The target is an LLM class flavin-dependent oxidoreductase from Corynebacterium.

Target sequence: MHTPLSLIDFCTRYPGESVGKAIERSVTFAQEAEALGFSRIWYSEHHNMTRIISSAPAVLIAHVGAKTEKIRLGAGGVMLPNHAPYVIAEQFGMLAEMYPDRIDLGAVS

Starting nanobody, numbered sequentially along the chain: QVQLQESGGGLVQPGGSLRLSCAASGSVSSIIGSGWYRQPPGKQREWVATILMLGSTFYADSVKGRFAISRDNAKNTVYLQMNDLKPEDTAVYYCNAELRFGDSWGQGTQVTVSS

All structures and effects described here are model predictions, untested by experiment.

## Candidate 1: T50G and L52I

In the starting nanobody, our current lead, CDR2 residue Thr50 has no steady contact, while Leu52 packs against the target's helical Thr28, Phe29 and Glu32. Computationally, the binder carrying T50G and L52I binds far less favorably. No reliable pose emerges. Glycine may loosen the loop, or isoleucine's branching may fit the helix poorly.

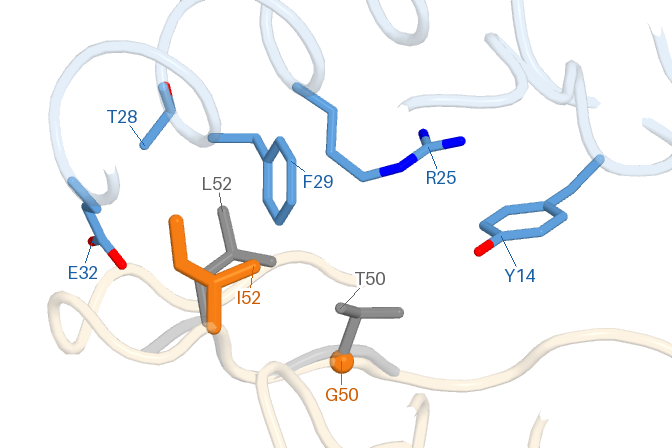
T50G and L52I overlaid on the lead's pose near target Thr28, Phe29 and Glu32, with old side chains gray, new ones orange and target residues blue. The close-ups each come from a single predicted structure, whose polar contacts are dashed; the text follows the consensus of the predictions, so the two can differ.

## Candidate 2: F58T

The binder's Phe58, in CDR2, lies against target Glu24, Arg25 and Thr28. With F58T in place, predicted binding falls sharply. The model cannot place the binder confidently, probably because threonine is too small to cover the same stretch of helix.

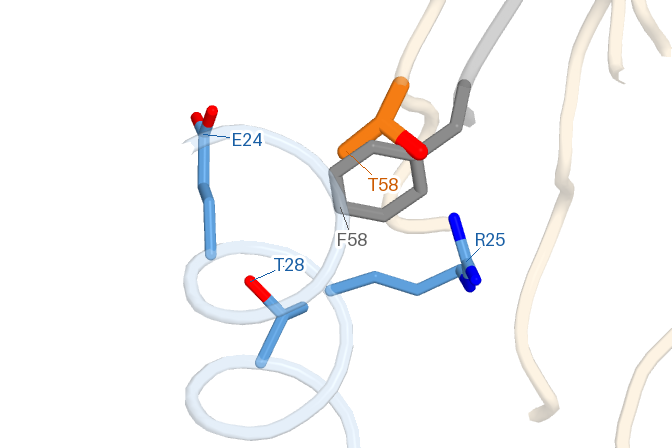
F58T beside target Glu24, Arg25 and Thr28.

## Candidate 3: M53F

Met53 in CDR2 touches target Phe29, Glu32, Ala33 and Leu36, with a backbone hydrogen bond to Glu32. Against the current lead, M53F is predicted to make a poorer binder. The ring keeps that bond and the target's Leu36 and reaches Phe38, but loses the other packing. Flexible methionine seems to follow this surface better.

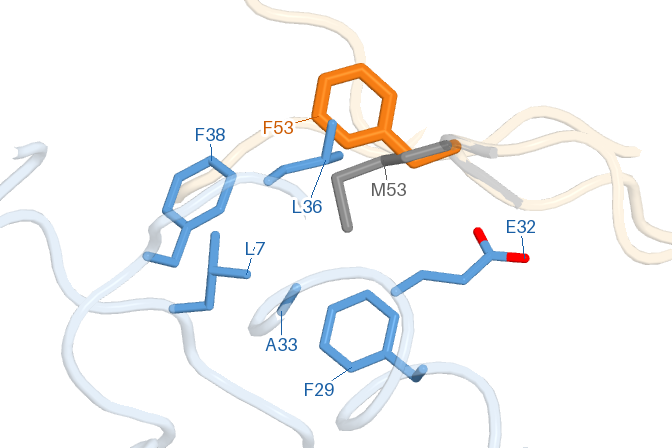
M53F among target Phe29, Glu32, Leu36 and Phe38.

## Candidate 4: I32E and Y59W

Ile32 in CDR1 packs against target Leu7 and Phe29; Tyr59 in CDR2 grazes target Lys21. The pairing of I32E and Y59W is likely a major setback. The pose becomes uncertain. Placing a charge against two hydrophobic side chains is a plausible cause, though the tryptophan may contribute.

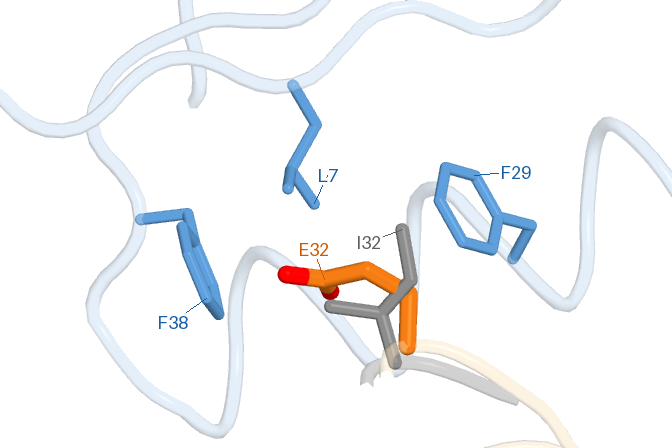
I32E overlaid on the lead's pose near target Leu7 and Phe29.

## Candidate 5: L54F and G55R

Leu54 in CDR2 contacts target Glu32 and Leu36, its backbone hydrogen-bonding to Glu32, which the binder's Gly55 just brushes. The modelled effect of L54F with G55R on binding is strongly detrimental. No dependable complex forms; either larger side chain could disturb the loop's grip on the glutamate.

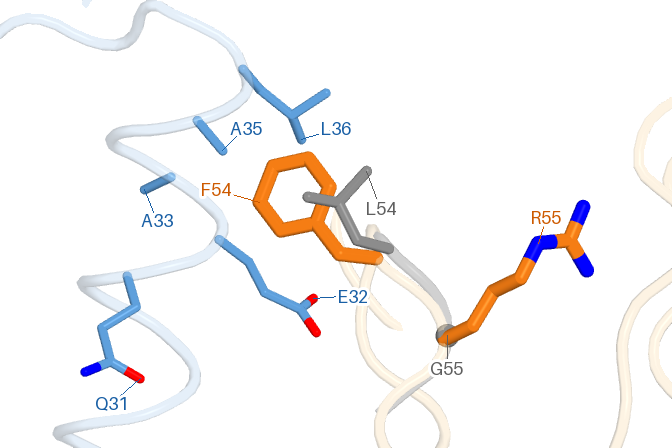
L54F and G55R overlaid on the lead's pose near target Glu32 and Leu36.

## Candidate 6: L52Y and S56R

The binder's Leu52 rests on target Thr28, Phe29 and Glu32, while Ser56 hydrogen-bonds to Glu32 through both backbone and side chain. Computationally, the binder carrying L52Y and S56R compares very unfavorably with the current lead. Its placement is unresolved. Arginine complements glutamate's charge, but may be too long to replace serine's close bond, and tyrosine adds further bulk.

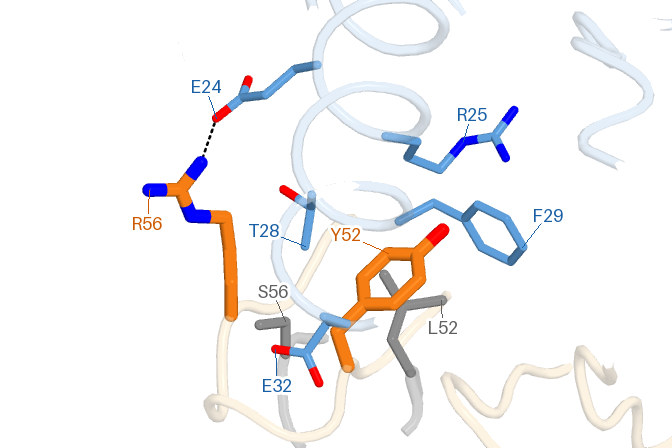
L52Y and S56R near target Thr28, Phe29 and Glu32.

## Candidate 7: F58H and E98N

The binder's Phe58 covers target Glu24, Arg25 and Thr28; Glu98 in CDR3 has no regular partner. With F58H and E98N in place, predicted binding drops steeply. No trustworthy pose remains. Histidine's smaller, polar ring may pack less well, although the two substitutions cannot be separated.

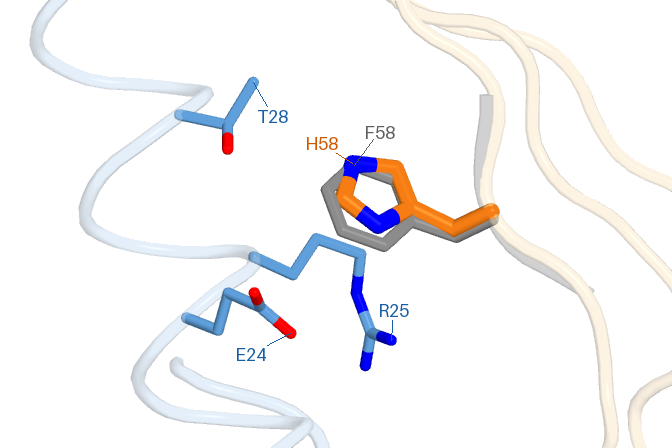
F58H beside target Glu24, Arg25 and Thr28.

## Candidate 8: F58Y

This substitution adds just a hydroxyl to the binder's ring over target Glu24, Arg25 and Thr28. F58Y is predicted to leave a much poorer binder than the current lead. The model finds no convincing pose, suggesting that the hydroxyl disturbs how the ring sits.

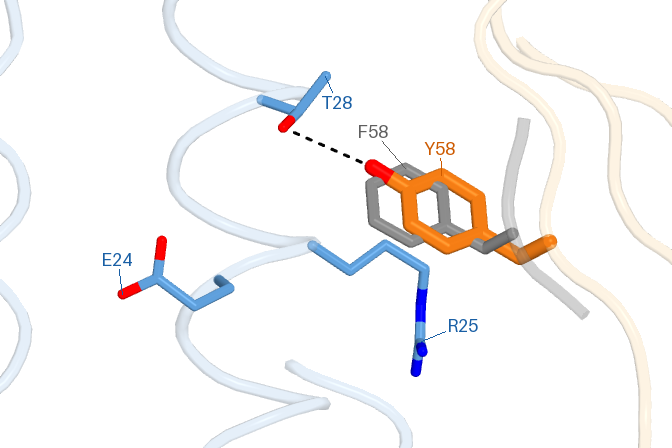
F58Y beside target Glu24, Arg25 and Thr28.

## Candidate 9: I32L and S34T

In CDR1, Ile32 meets target Leu7 and Phe29, and Ser34 makes no lasting contact. Together, I32L and S34T are likely an improvement, and this candidate becomes the current lead. The new leucine keeps the same partners and the threonine gains none, so contacts do not explain the gain. A subtly better hydrophobic fit or a steadier loop is possible.

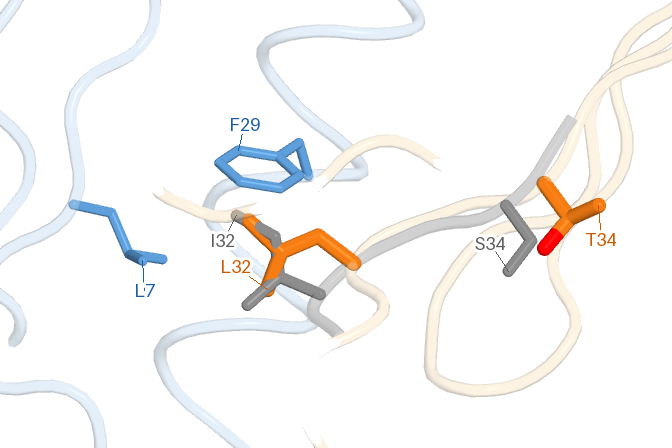
I32L and S34T near target Leu7 and Phe29.

## Candidate 10: L54H and D103E

The binder's Leu54 lies against target Glu32 and Leu36, whereas Asp103 in CDR3 has no stable contact. The computed effect of L54H with D103E is very unfavorable. The binder has no settled position. Histidine may not reproduce leucine's nonpolar fit, though the accompanying substitution clouds attribution.

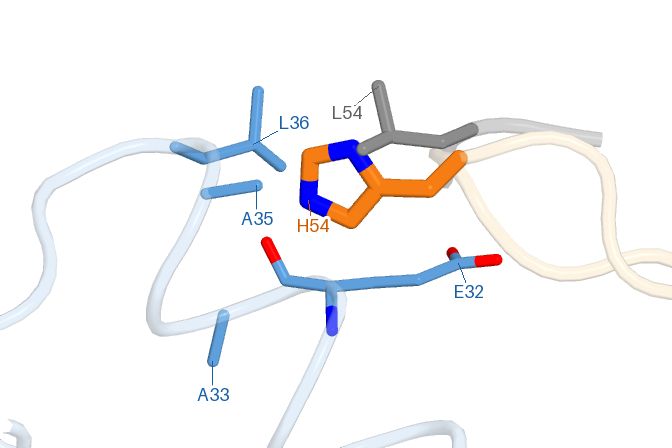
L54H overlaid on the lead's pose near target Glu32 and Leu36.

## Candidate 11: L32Y and F58N

The binder's Leu32 touches target Leu7 and Phe29, and its Phe58 spans Glu24, Arg25 and Thr28. Computationally, the binder carrying L32Y and F58N binds less favorably than the current lead. The pose shifts: Tyr32 moves to target Ile8 and Phe10, and Asn58 packs against and hydrogen-bonds to target Arg25. Other contacts appear, but apparently cannot compensate for the binder's Leu52 leaving target Thr28, Phe29 and Glu32.

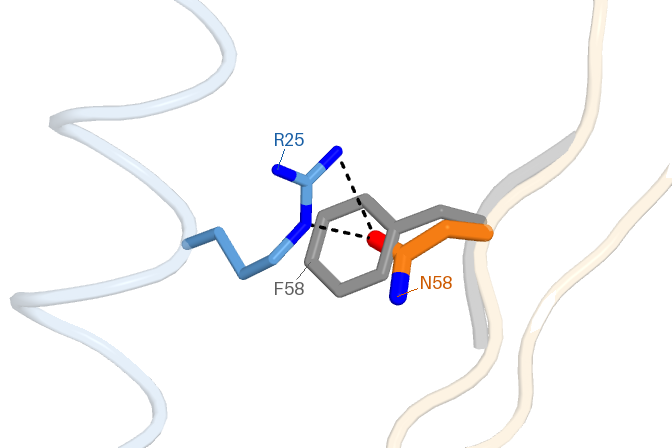
F58N beside target Arg25, with the earlier binder overlaid on the new pose.

## Candidate 12: R100M

Arg100 in CDR3 only skims target Leu5, Ser6 and Leu7 in the current lead. With R100M in place, predicted binding rises, and the substitution is carried forward. Met100 packs against Leu7 on the target's strand. An uncharged side chain probably settles more readily against this hydrophobic residue.

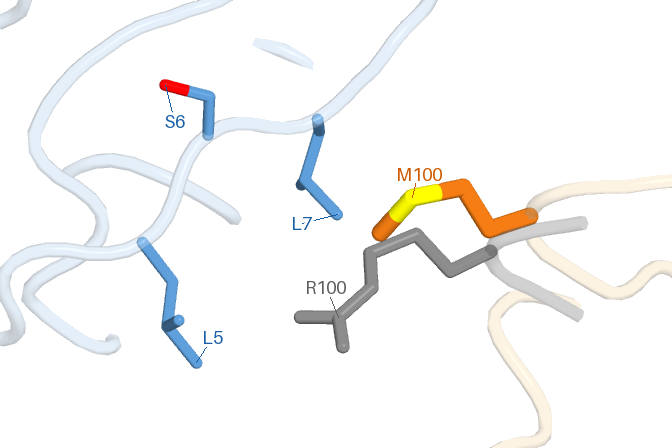
R100M near target Leu5, Ser6 and Leu7.

## Candidate 13: S30G and M100Q

Ser30 in CDR1 has no steady partner, and the binder's Met100 contacts target Leu7. S30G with M100Q is predicted to make a better binder, which becomes the current lead. Gln100 keeps the target's Leu7, adds packing against Ile8 and hydrogen-bonds to its backbone. An amide suits a strand's exposed backbone, which may explain the gain, but Gly30 could help indirectly despite making no consistent contact.

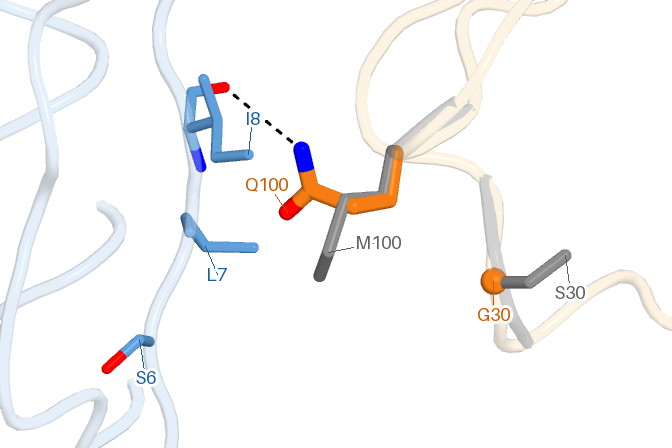
S30G and M100Q, with target Ser6, Leu7 and Ile8.

## Candidate 14: G33K

Gly33 in CDR1 does not regularly touch the target. G33K is likely a wash for binding, and the current lead stays. Lys33 packs against target Phe29, and the binder's Trp47 gains a backbone hydrogen bond with target Pro15. However, the lysine sits near the target's positive Arg25, so repulsion may cancel those gains.

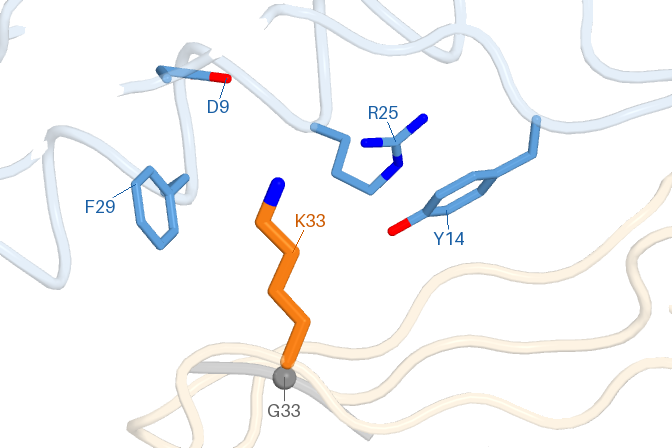
G33K near target Arg25 and Phe29.

## Candidate 15: T50L and L52Y

In the current lead, Thr50 touches the target's loop residue Tyr14, and Leu52 rests on target Thr28 and Phe29. The predicted effect of T50L with L52Y is detrimental. Leu50 retains its partner; Tyr52 keeps target Phe29 and hydrogen-bonds to Arg25, but loses Thr28. The binder's Phe58 also loses target Glu24, suggesting that added bulk unsettles neighboring packing.

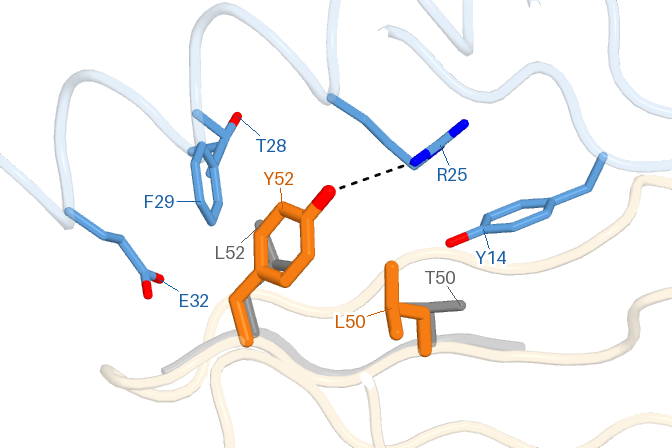
T50L and L52Y near target Tyr14, Arg25, Thr28 and Phe29.

## Candidate 16: L54I and F58I

The binder's Leu54 contacts target Glu32 and Leu36, and its Phe58 contacts Glu24, Arg25 and Thr28. Computationally, the binder carrying L54I and F58I binds far less favorably. No reliable pose is found. Both positions remain hydrophobic, so shape probably matters at one or both.

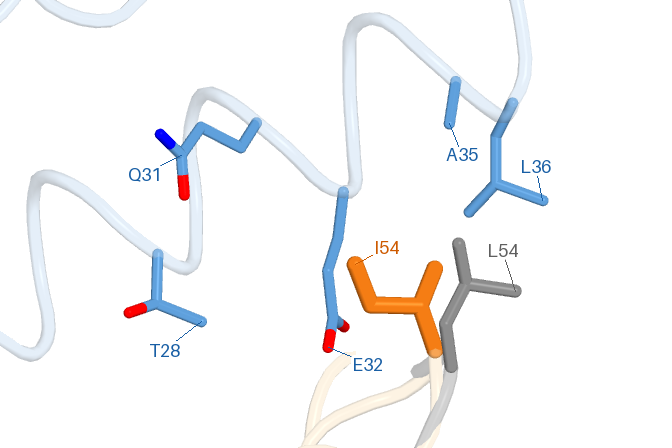
L54I overlaid on the lead's pose near target Glu32 and Leu36.

## Candidate 17: T50Y and F58I

The binder's Thr50 meets target Tyr14, while its Phe58 lies across Glu24, Arg25 and Thr28. With T50Y and F58I in place, predicted binding falls sharply. Tyr50 switches to target Arg25, and Ile58 loses target Thr28. The binder gains contacts with target Tyr14 and Pro15 elsewhere, but its Glu98 loses a hydrogen bond to Tyr14 and its Gln100 stops packing against Ile8. The disruption thus seems to extend into CDR3.

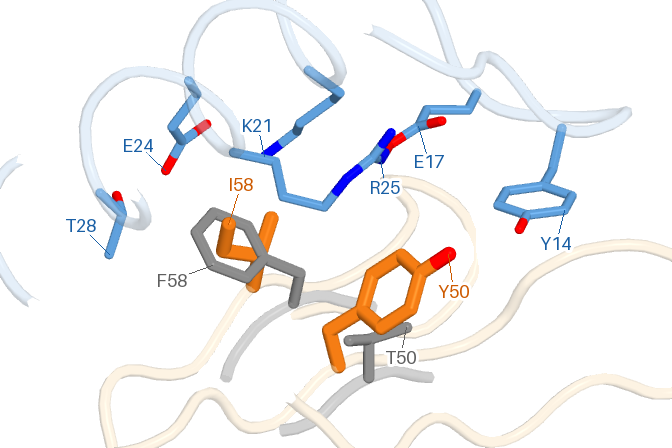
T50Y and F58I near target Tyr14, Glu24, Arg25 and Thr28.

## Candidate 18: G55A and F58Y

The binder's Gly55 grazes target Glu32, and its Phe58 covers Glu24, Arg25 and Thr28. G55A with F58Y is predicted to leave a poorer binder. Ala55 adds no contact. Tyr58 hydrogen-bonds to target Thr28 but loses Glu24; the binder's Thr50 gains a hydrogen bond to target Tyr14, while its Leu52 loses Phe29. Unlike candidate 8, this one holds a pose, yet the new bonds apparently fail to repay the lost packing.

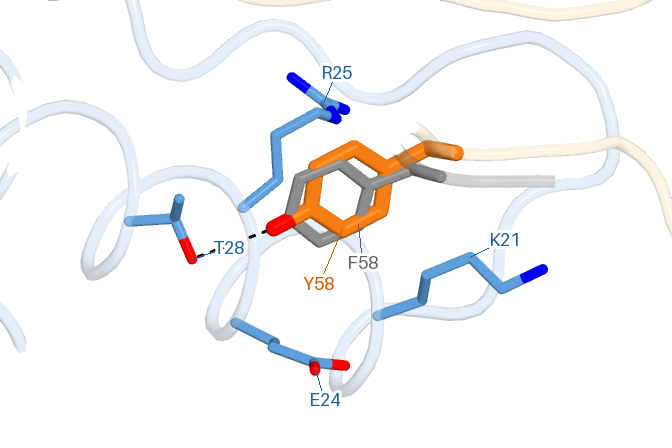
F58Y beside target Glu24, Arg25 and Thr28.

## Candidate 19: L54H and Q100L

The binder's Leu54 engages target Glu32 and Leu36, and its Gln100 engages Leu7 and Ile8. Combining L54H and Q100L is likely a large setback. The pose is again uncertain. Leucine cannot make glutamine's side-chain hydrogen bond, and histidine may fit poorly, as suspected in candidate 10.

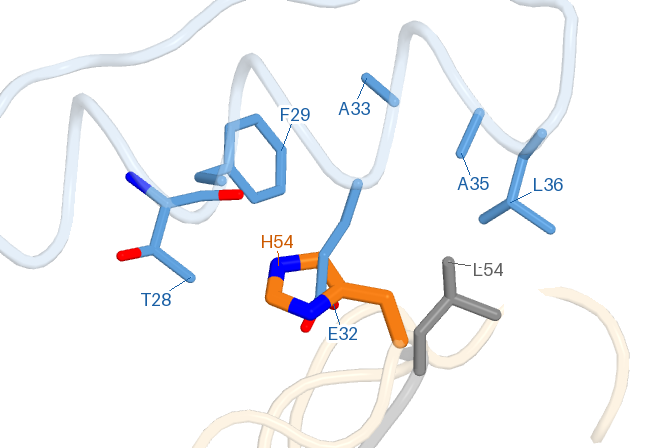
L54H overlaid on the lead's pose near target Glu32 and Leu36.

## What this target wants

The best design is candidate 13, carrying S30G, I32L, S34T and R100Q. It has a confidently modelled interface and is predicted to bind far better than the starting nanobody.

Final sequence: QVQLQESGGGLVQPGGSLRLSCAASGSVSGILGTGWYRQPPGKQREWVATILMLGSTFYADSVKGRFAISRDNAKNTVYLQMNDLKPEDTAVYYCNAELQFGDSWGQGTQVTVSS

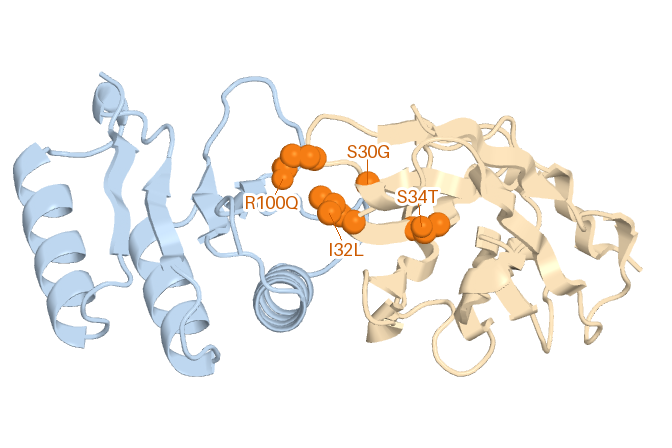
The final complex, with the target pale blue, the binder pale orange and substituted side chains as orange spheres.

The predictions favor preserving CDR2 along the target's helix: phenylalanine at 58 over Glu24, Arg25 and Thr28, leucines at 52 and 54, and flexible methionine at 53. Target Glu32 is held by the backbone of binder residues 53, 54 and 56 and by the Ser56 hydroxyl. Around this core, the binder's Trp47, Thr50 and Glu98 contact target Tyr14, and its Asp61 forms a salt bridge with target Lys21.

The predicted gains come from CDR1 and CDR3. The favored design places leucine at 32 against target Leu7 and Phe29, and uncharged glutamine at 100, where it both packs and hydrogen-bonds to the target's strand, with the binder's Phe101 also touching Ile8.

The predictions argue against replacing the binder's Phe58, enlarging its CDR2 side chains, putting charge on the target's hydrophobic patch or trading established packing for an extra hydrogen bond. Since many substitutions came in pairs, the single-residue evidence is clearest at binder positions 53, 58 and 100.